Reshaping a minibinder against a Streptomyces polyketide cyclase

The starting design was an 82-residue helical minibinder, modeled against a polyketide cyclase from Streptomyces, or possibly one domain of that protein.

Target sequence: MRLADGPHVECEIEISAEPKRVWELVSDISTSVRHSPELQEVEWLDGADGPAVGARFSGRNRNDVLGEWRTVSRIVEMVEQCSFRWEVVYGDRTSGEALAIWTYLLEPVAEGSGTRLRHGMRIGPARGPLHDFVEKYPEKEEQIIDGRLALLRTGIEATLAGVKAEAEA

Starting binder sequence: GLTEEEKERIGNRVKERVMREIKKRGIDPTDADAVYPLHKEVAERVKEEFERESGKEVTVEQVMSPGMDSIIERYVEIFSPF

Structure prediction before any mutation:
């Protein structure tokens, strides 16, 4: 896949819990902290004290390559028990296009006793470090993007499995 | 040409040194304008070492390609938070 294709990945899982229960977990950003290998901490910004459209949060992240870094995200959609979406911005931008768009979608199944949960990520549309690397190594574009999507899929699957385990506990 | 084992050895050496120099020099690993010249600098050194060790002649491109493949494998992790 190439950057111009709007690269994205989405996974789904069926959970034996009502949409209300699953919603409480996924709309709480700290759930991602419990299941992400990289996200260590989240903090609400600008006096926000919880999730709402327009609310911003920072994430402190860590891995062996970058050490520690921070991201800033803004919630752009929050429809109770249906959808939760946030945009990652680069640096301390206050506006502009997103570097990444993260989504949760919930659908009731089994007459409302279960939930189909989808979780996914889209790269861009804003230009970021990934685009800069592709420009230096244009012959490696598909390898870079496909490798990135494969890593994202693994993390998304782990998050979905973690949410399922918590919801069904 | 280079065997698959030689390509893997070259790639690992380039990756390890690039990562070490990034840390030592305080380079932002997400900054392609800083990382790319460092990659080329390391590749020139590894080329000289490999030629001395193996007796084979290689081009910088032949060192850069497996070095880049190894760096990409590591670097896709730095884009996970995005």
């Amino acid at each position: 896949m190439r950057l111009a294709d709007g690269p994205h990945v989405e996974c789904e899982i069926e959970i034996s819990a009502e949409p209300k229960r699953v919603w409480e977990l996924v709309s709480d950003i700290s759930t991602s902290v419990r299941h992400s290998p990289e996200l260590q901490e989240v903090e609400w910004l600008d006096g926000a004290d919880g999730p709402a459209v327009g609310a911003r949060f920072s994430g402190r992240n860590r891995n062996d390559v970058l050490g520690e870094w921070r991201t800033v995200s803004r919630i752009v959609e929050m429809v109770e028990q249906c959808s939760f979406r946030w945009e990652v911005v680069y640096g301390d931008r206050t506006s502009g296009e997103a570097l990444a768009i993260w989504t949760y979608l919930l659908e009731p199944v089994a007459e409302g006793s279960g939930t189909r949960l989808r979780h996914g990520m889209r790269i861009g549309p804003a230009r970021g470090p990934l685009h800069d690397f592709v420009e230096k190594y244009p012959e490696k574009e598909e390898q870079i993007i496909d490798g990135r999507l494969a890593l994202l899929r693994t993390g998304i699957e782990a998050t979905l499995a973690g949410v399922k385990a918590e919801a069904e506990a | 040409g280079l065997t698959e084992e030689e390509k893997e050895r070259i790639g690992n050496r380039v990756k390890e040194r690039v990562m070490r120099e990034i840390k030592k020099r305080g380079i932002d690993p997400t900054d392609a304008d800083a990382v790319y010249p460092l990659h080329k600098e390391v590749a020139e050194r590894v080329k000289e070492e490999f030629e001395r060790e193996s007796g084979k002649e290689v081009t910088v491109e032949q060192v850069m390609s497996p070095g880049m493949d190894s760096i990409i494998e590591r670097y896709v992790e730095i884009f996970s938070p995005f």

The binder sat on the target mainly through its second and third helices. On helix 2, A32, V35, Y36 and H39 covered the target's D132, F133, K136 and Y137, while D33 formed a salt bridge with K136. On helix 3, D69 paired with the target's K140, and I72 and V76 lay along the target helix running from Q143 to L151. Just beyond, the binder's F79 nestled among the target's P129, L130, F133 and R148.

All structures and effects on binding described here are computed estimates, untested by experiment. A script chose the swaps, always in the binder, and each variant was built on and compared with the current lead, the best design up to that point.

The first variant, A32->M, was predicted to reduce affinity. Alanine had rested on the target's D132 and F133, and methionine reached further, to K136 and Y137. The binder's I72 gained a contact with the target's F133, but V35 lost its own. The longer side chain may have disturbed a close fit, so the extra reach brought no benefit.

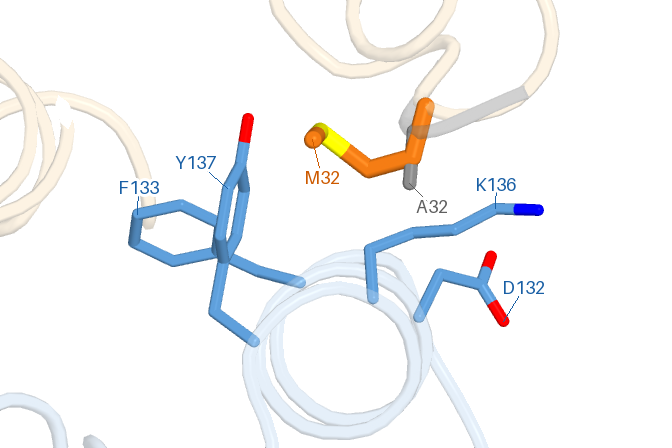
A32->M beside the target's D132, F133, K136 and Y137, with the old side chain gray, the new one orange and target residues blue. In every panel, a dashed line is a polar contact in that particular model; the discussion ignores those that don't recur across predictions.

The variant combining A32->K, E77->Q and P81->W probably bound far worse, according to the modeling. Before the swaps, E77 had touched the target's L151 and made a backbone hydrogen bond to N63, while P81 only grazed the target. No reliable binding arrangement emerged afterward, so the damage could not be traced to a particular swap.

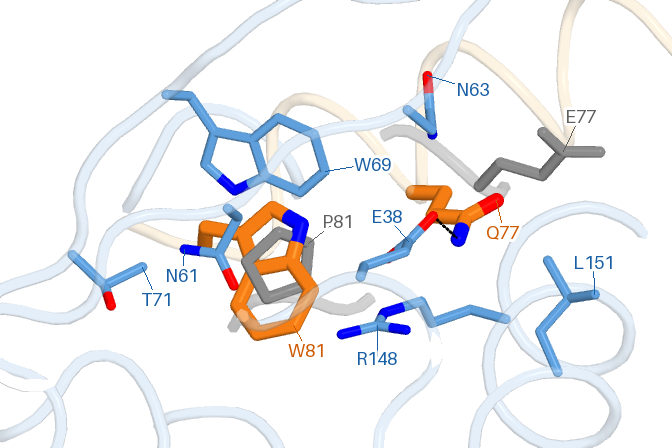
P81->W and E77->Q with the target's N63, W69, T71, R148 and L151.

With D69->F and F79->L, the predicted interaction was greatly weakened. The model could not place this binder with confidence. Phenylalanine cannot reproduce aspartate's salt bridge to the target's K140 or its hydrogen bond to Q143, and leucine offers less surface than the F79 ring. Either loss could have mattered.

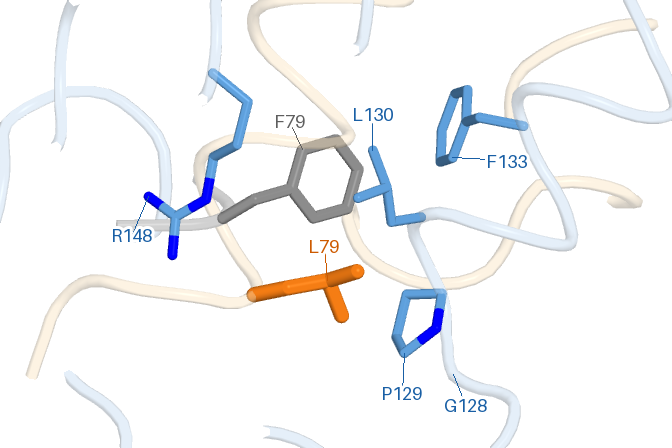
F79->L, laid onto the earlier pose, with the target's P129, L130, F133 and R148.

A32->G alone was computed to cause a large drop in affinity, and it left no dependable pose. Glycine removes the methyl group that had met the target's D132 and F133, and it also tends to destabilize helices. Taken with the methionine result, this suggested that the site suits a small side chain that supports the helix.

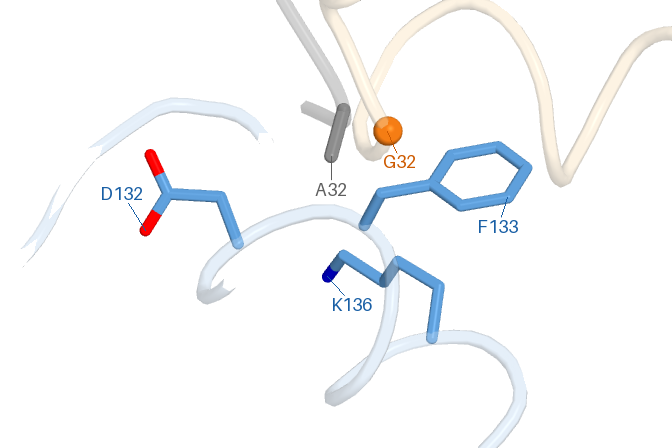
A32->G with the target's D132, F133 and K136.

The variant carrying T30->S and P81->Y was predicted to bind better. Serine kept threonine's contact with the target's P129. Proline had brushed the target's T71, V88 and R148, and tyrosine instead brushed E38 and W102. These faint contacts did not explain the gain or show which swap produced it. Both swaps entered the current lead.

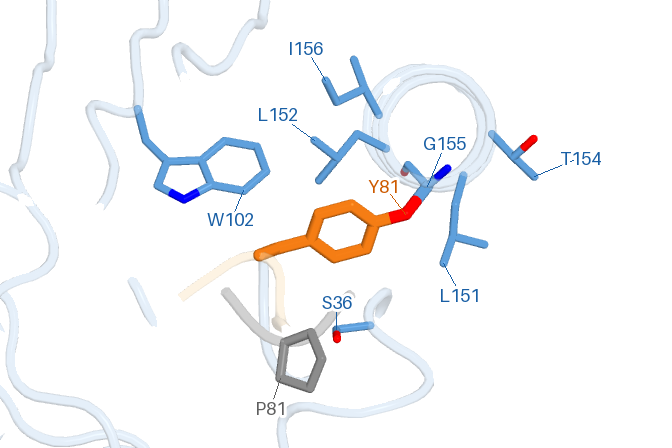
P81->Y, with the old binder laid onto the new pose, near the target's W102, L151, L152 and I156.

In the E77->P variant, the modeled interaction was weakened. Glutamate had lain against the target's V65 and L151, with its backbone bonded to N63, whereas proline only skimmed L66 and R148. The binder shifted, losing the hydrogen bond from its S65 to the target's K140, along with the contacts of I72 with Q143 and V76 with G147. In this background, proline's rigid backbone may have changed how helix 3 was seated.

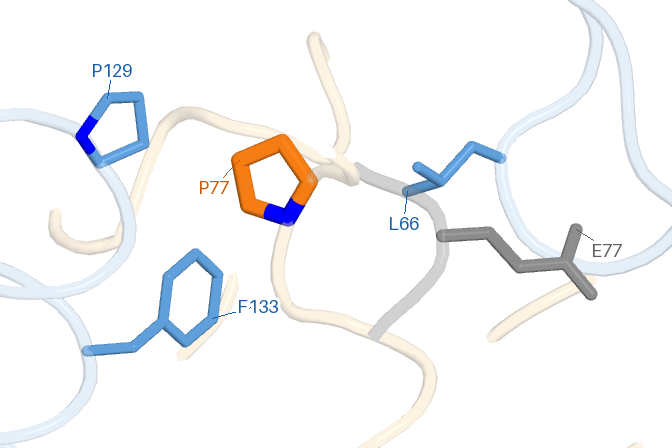
E77->P, with the old binder laid onto the new pose, and the target's L66, P129 and F133.

Pairing A32->M with D69->G was predicted to lower affinity sharply, and no convincing complex was found. Methionine had already been unfavorable alone. Glycine additionally removed the side chain that had bonded to the target's K140 and Q143, and may have loosened helix 3.

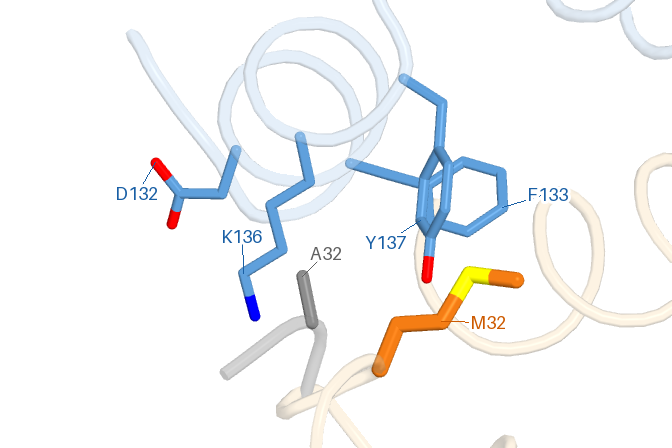
A32->M against the target's D132, F133, K136 and Y137.

The S30->H and A32->I variant was expected to bind much worse. Histidine still touched the target's P129, and isoleucine added K136 to alanine's contacts with D132 and F133. As with methionine, the binder's V35 came away from the target's F133, and E77 also left V65. Crowding at position 32 was a plausible cause, although the histidine could have contributed.

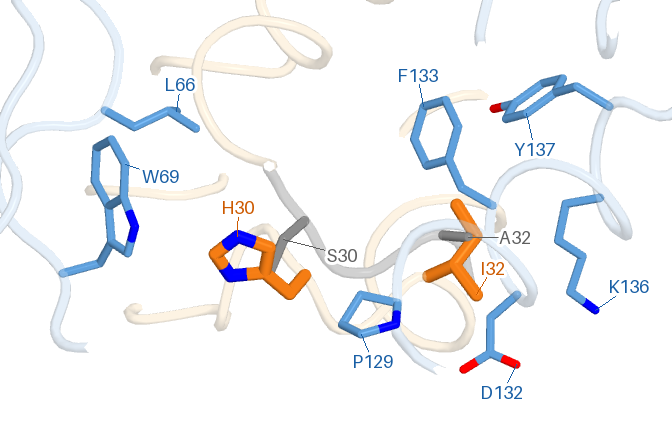
A32->I and S30->H with the target's P129, D132, F133 and K136.

With I72->L and F79->L, the computed interaction became much weaker. L72 kept the target's K140 and I144 but lost Q143. L79 retained the backbone hydrogen bond to the target's R148 and the contacts with P129 and L130, but packed against F133 in place of R148. The binder moved, its M68 left the target's Y137 and K140, and its S65 no longer bonded to K140. Keeping both side chains hydrophobic was apparently not enough without their original shapes.

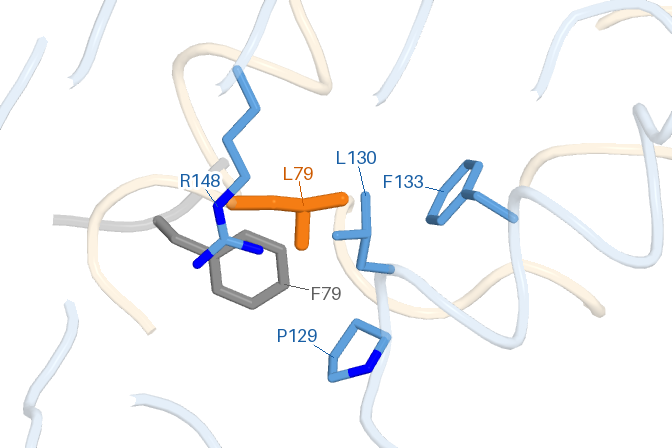
F79->L among the target's P129, L130, F133 and R148.

The combination of E6->D, K15->A and E77->P was predicted to enhance affinity. Positions 6 and 15, on helix 1, had no lasting contact with the target before or after. This time P77 stayed against the target's V65 and L151, though the backbone bond to N63 was absent. The binder's F82 gained the target's A100, while D69 lost its hydrogen bond to Q143. Since proline alone had been unfavorable, the helix 1 swaps presumably acted indirectly, in a way the contacts did not reveal. All three were carried into the current lead.

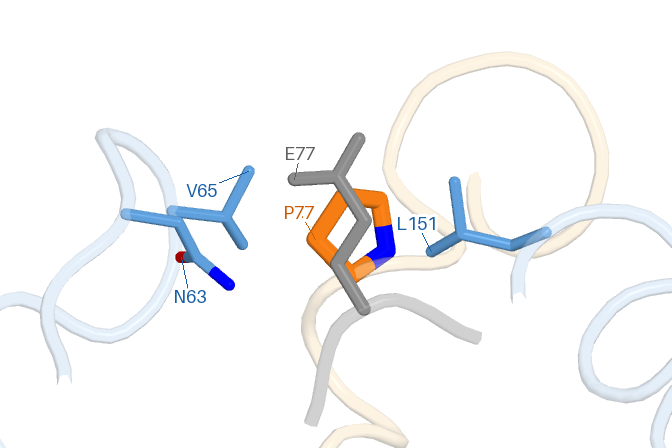
E77->P beside the target's N63, V65 and L151.

The S65->Y variant probably bound far worse, judging by the model, which found no trustworthy placement for it. This serine on helix 3 had hydrogen-bonded to the target's K140. Tyrosine also has a hydroxyl, but holds it at the far end of a large ring, probably too far out to serve the same role.

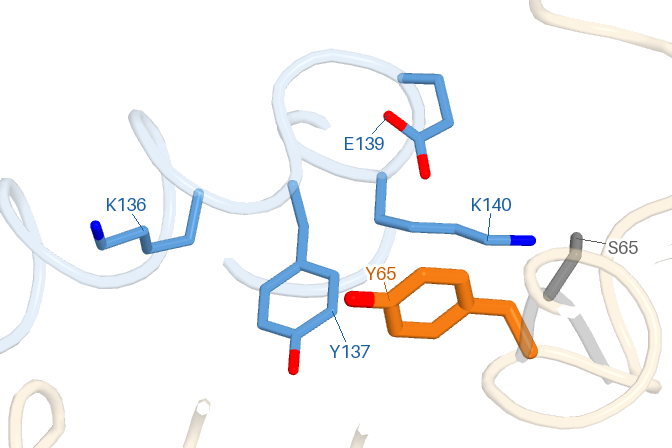
S65->Y, laid onto the earlier pose, with the target's K136, Y137, E139 and K140.

In the variant with I72->S and Y75->W, the predicted interaction was severely weakened and the pose became uncertain. Isoleucine had covered the target's K140, Q143 and I144, a surface that a small polar serine would struggle to fill. Tryptophan added bulk where tyrosine had met the target's V65. The two effects could not be separated.

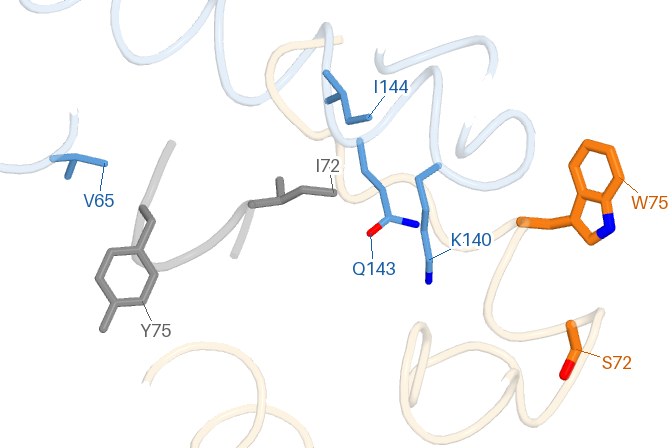
Y75->W and I72->S, laid onto the earlier pose, with the target's V65, K140, Q143 and I144.

A32->K with Y75->R was computed to reduce affinity greatly. Lysine kept the contacts with the target's D132 and F133 but formed no salt bridge, and arginine touched A150 where tyrosine had touched V65. Helix 1 picked up contacts with the target's D64 to L66 loop. However, the binder's D33 lost its salt bridge to K136, and V76 came off G147 and L151. The new contacts seemed a poor trade for the central ones.

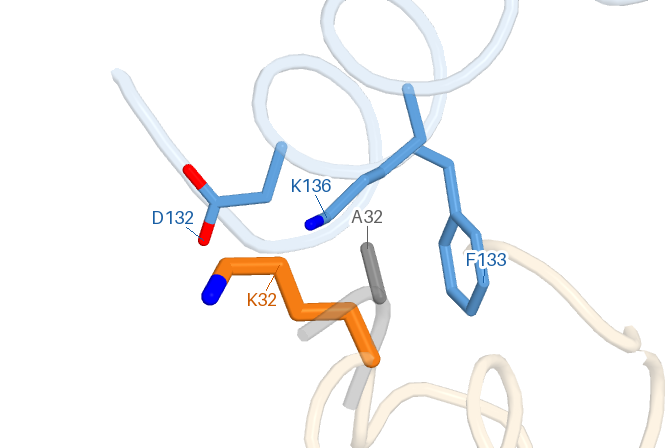
A32->K with the target's D132, F133 and K136.

The Y81->P variant, which restored the original residue, was predicted to bind better. In the current lead, tyrosine had settled against the target's L66 and P129, whereas proline lay against I123 and R148. The binder's S80 gained a backbone-to-backbone hydrogen bond with the target's L130, V76 gained R148, and I78 gained F133. In exchange, S80 gave up W69, and F82 gave up M121 and I123. Proline may have stiffened the tail in a shape that fitted better. This variant became the current lead.

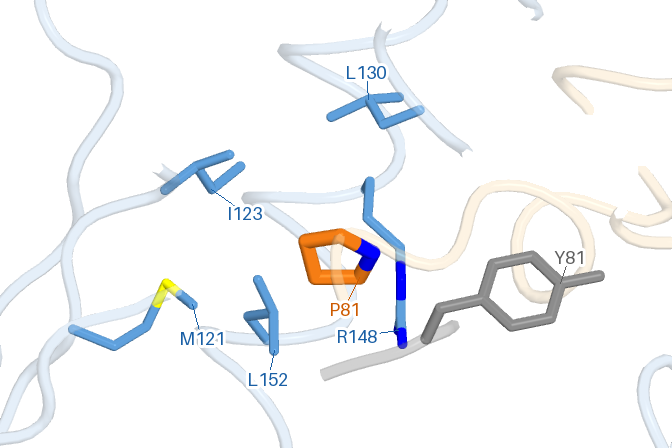
Y81->P, with the old binder laid onto the new pose, and the target's M121, I123, L130 and R148.

With S65->W, the modeled interaction was greatly weakened. Tryptophan lay against the target's E139 and K140, but serine's hydrogen bond to K140 disappeared. The binder's M68 traded K140 for I144, I78 left V65, and the backbone bond to the target's R148 passed from F79 to S80. Both aromatic replacements therefore suggested that position 65 suits a small polar group.

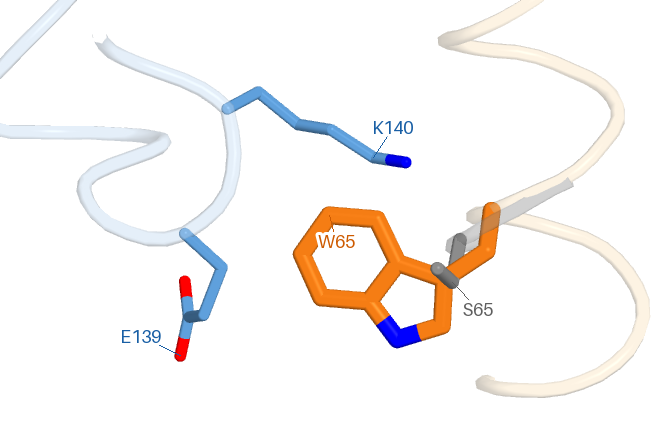
S65->W beside the target's E139 and K140.

The combination of S30->Y, Y36->D and I78->Y was predicted to cause a large loss of affinity. Y30 pressed on the target's P129, L130 and F133, where serine had made little contact. D36 hydrogen-bonded to the target's Y137 but lacked the ring that had covered K136 and Y137. Y78 kept V65, left F133, and reached N63 and L151. The binder shifted, and both A32 and V35 lost the target's F133. Disruption of the helix 2 patch may have outweighed the added contacts.

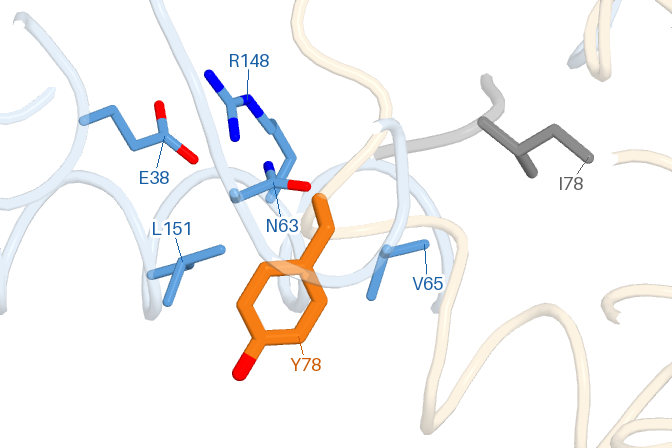
I78->Y, with the old binder laid onto the new pose, and the target's N63, V65, R148 and L151.

The variant with M19->L, P29->L and F79->W was expected to bind far worse and yielded no credible pose. M19 had only grazed the target's V65, P29 had rested on L66, and F79 had sat among F133, I144 and R148. Tryptophan may have been too large there, or losing proline may have loosened the loop before helix 2.

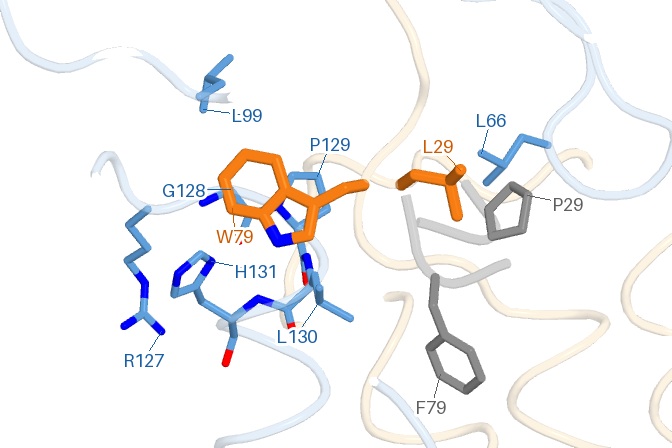
F79->W and P29->L, laid onto the earlier pose, with the target's L66, P129 and L130.

The best design overall was the Y81->P variant. It differed from the start by E6->D, K15->A, T30->S and E77->P, and was predicted to bind far better, with a confidently modeled interface. P77 now made the backbone hydrogen bond to the target's N63, and F82 rested on the strand residues W69, T71, V88, L99 and A100.

Final binder sequence: GLTEEDKERIGNRVAERVMREIKKRGIDPSDADAVYPLHKEVAERVKEEFERESGKEVTVEQVMSPGMDSIIERYVPIFSPF

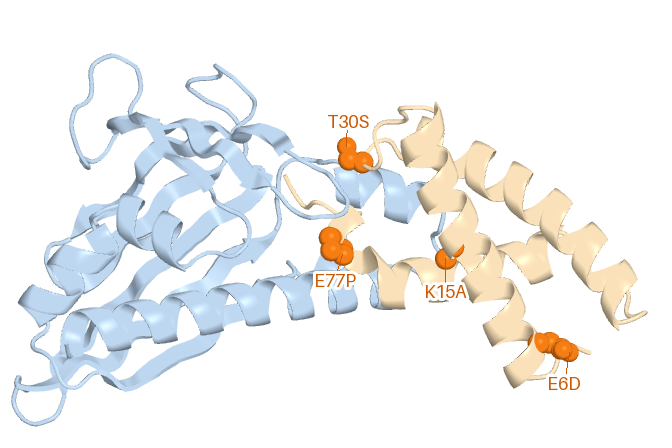
The final complex, with the target pale blue, the binder pale orange and side chains that differ from the start as orange spheres.

For this target, the predictions favor a binder that fits closely around the helical patch from D132 to Y137. Alanine suits binder position 32, with V35 on the target's F133, an acidic D33 facing K136, and aromatic Y36 and H39 against Y137. Around the target's K140, they favor a small hydrogen-bonding S65 and an acidic D69, flanked by hydrophobic M68 and I72. Further along, V76, I78 and F79 supply nonpolar surface for the target's F133, I144, R148 and L151. Proline at 81 leads into a phenylalanine that meets the target's strands, while proline at 77 was favored only alongside the helix 1 swaps.

The clearest things to avoid are glycine or a bulky residue at 32 and large aromatics at 65. Replacing Y36, D69, I72, Y75 or F79 also looks risky, though these were only changed alongside other swaps. Added contacts were generally not favored when they came at the cost of the packing around the target's F133 or the polar bonds to K136 and K140.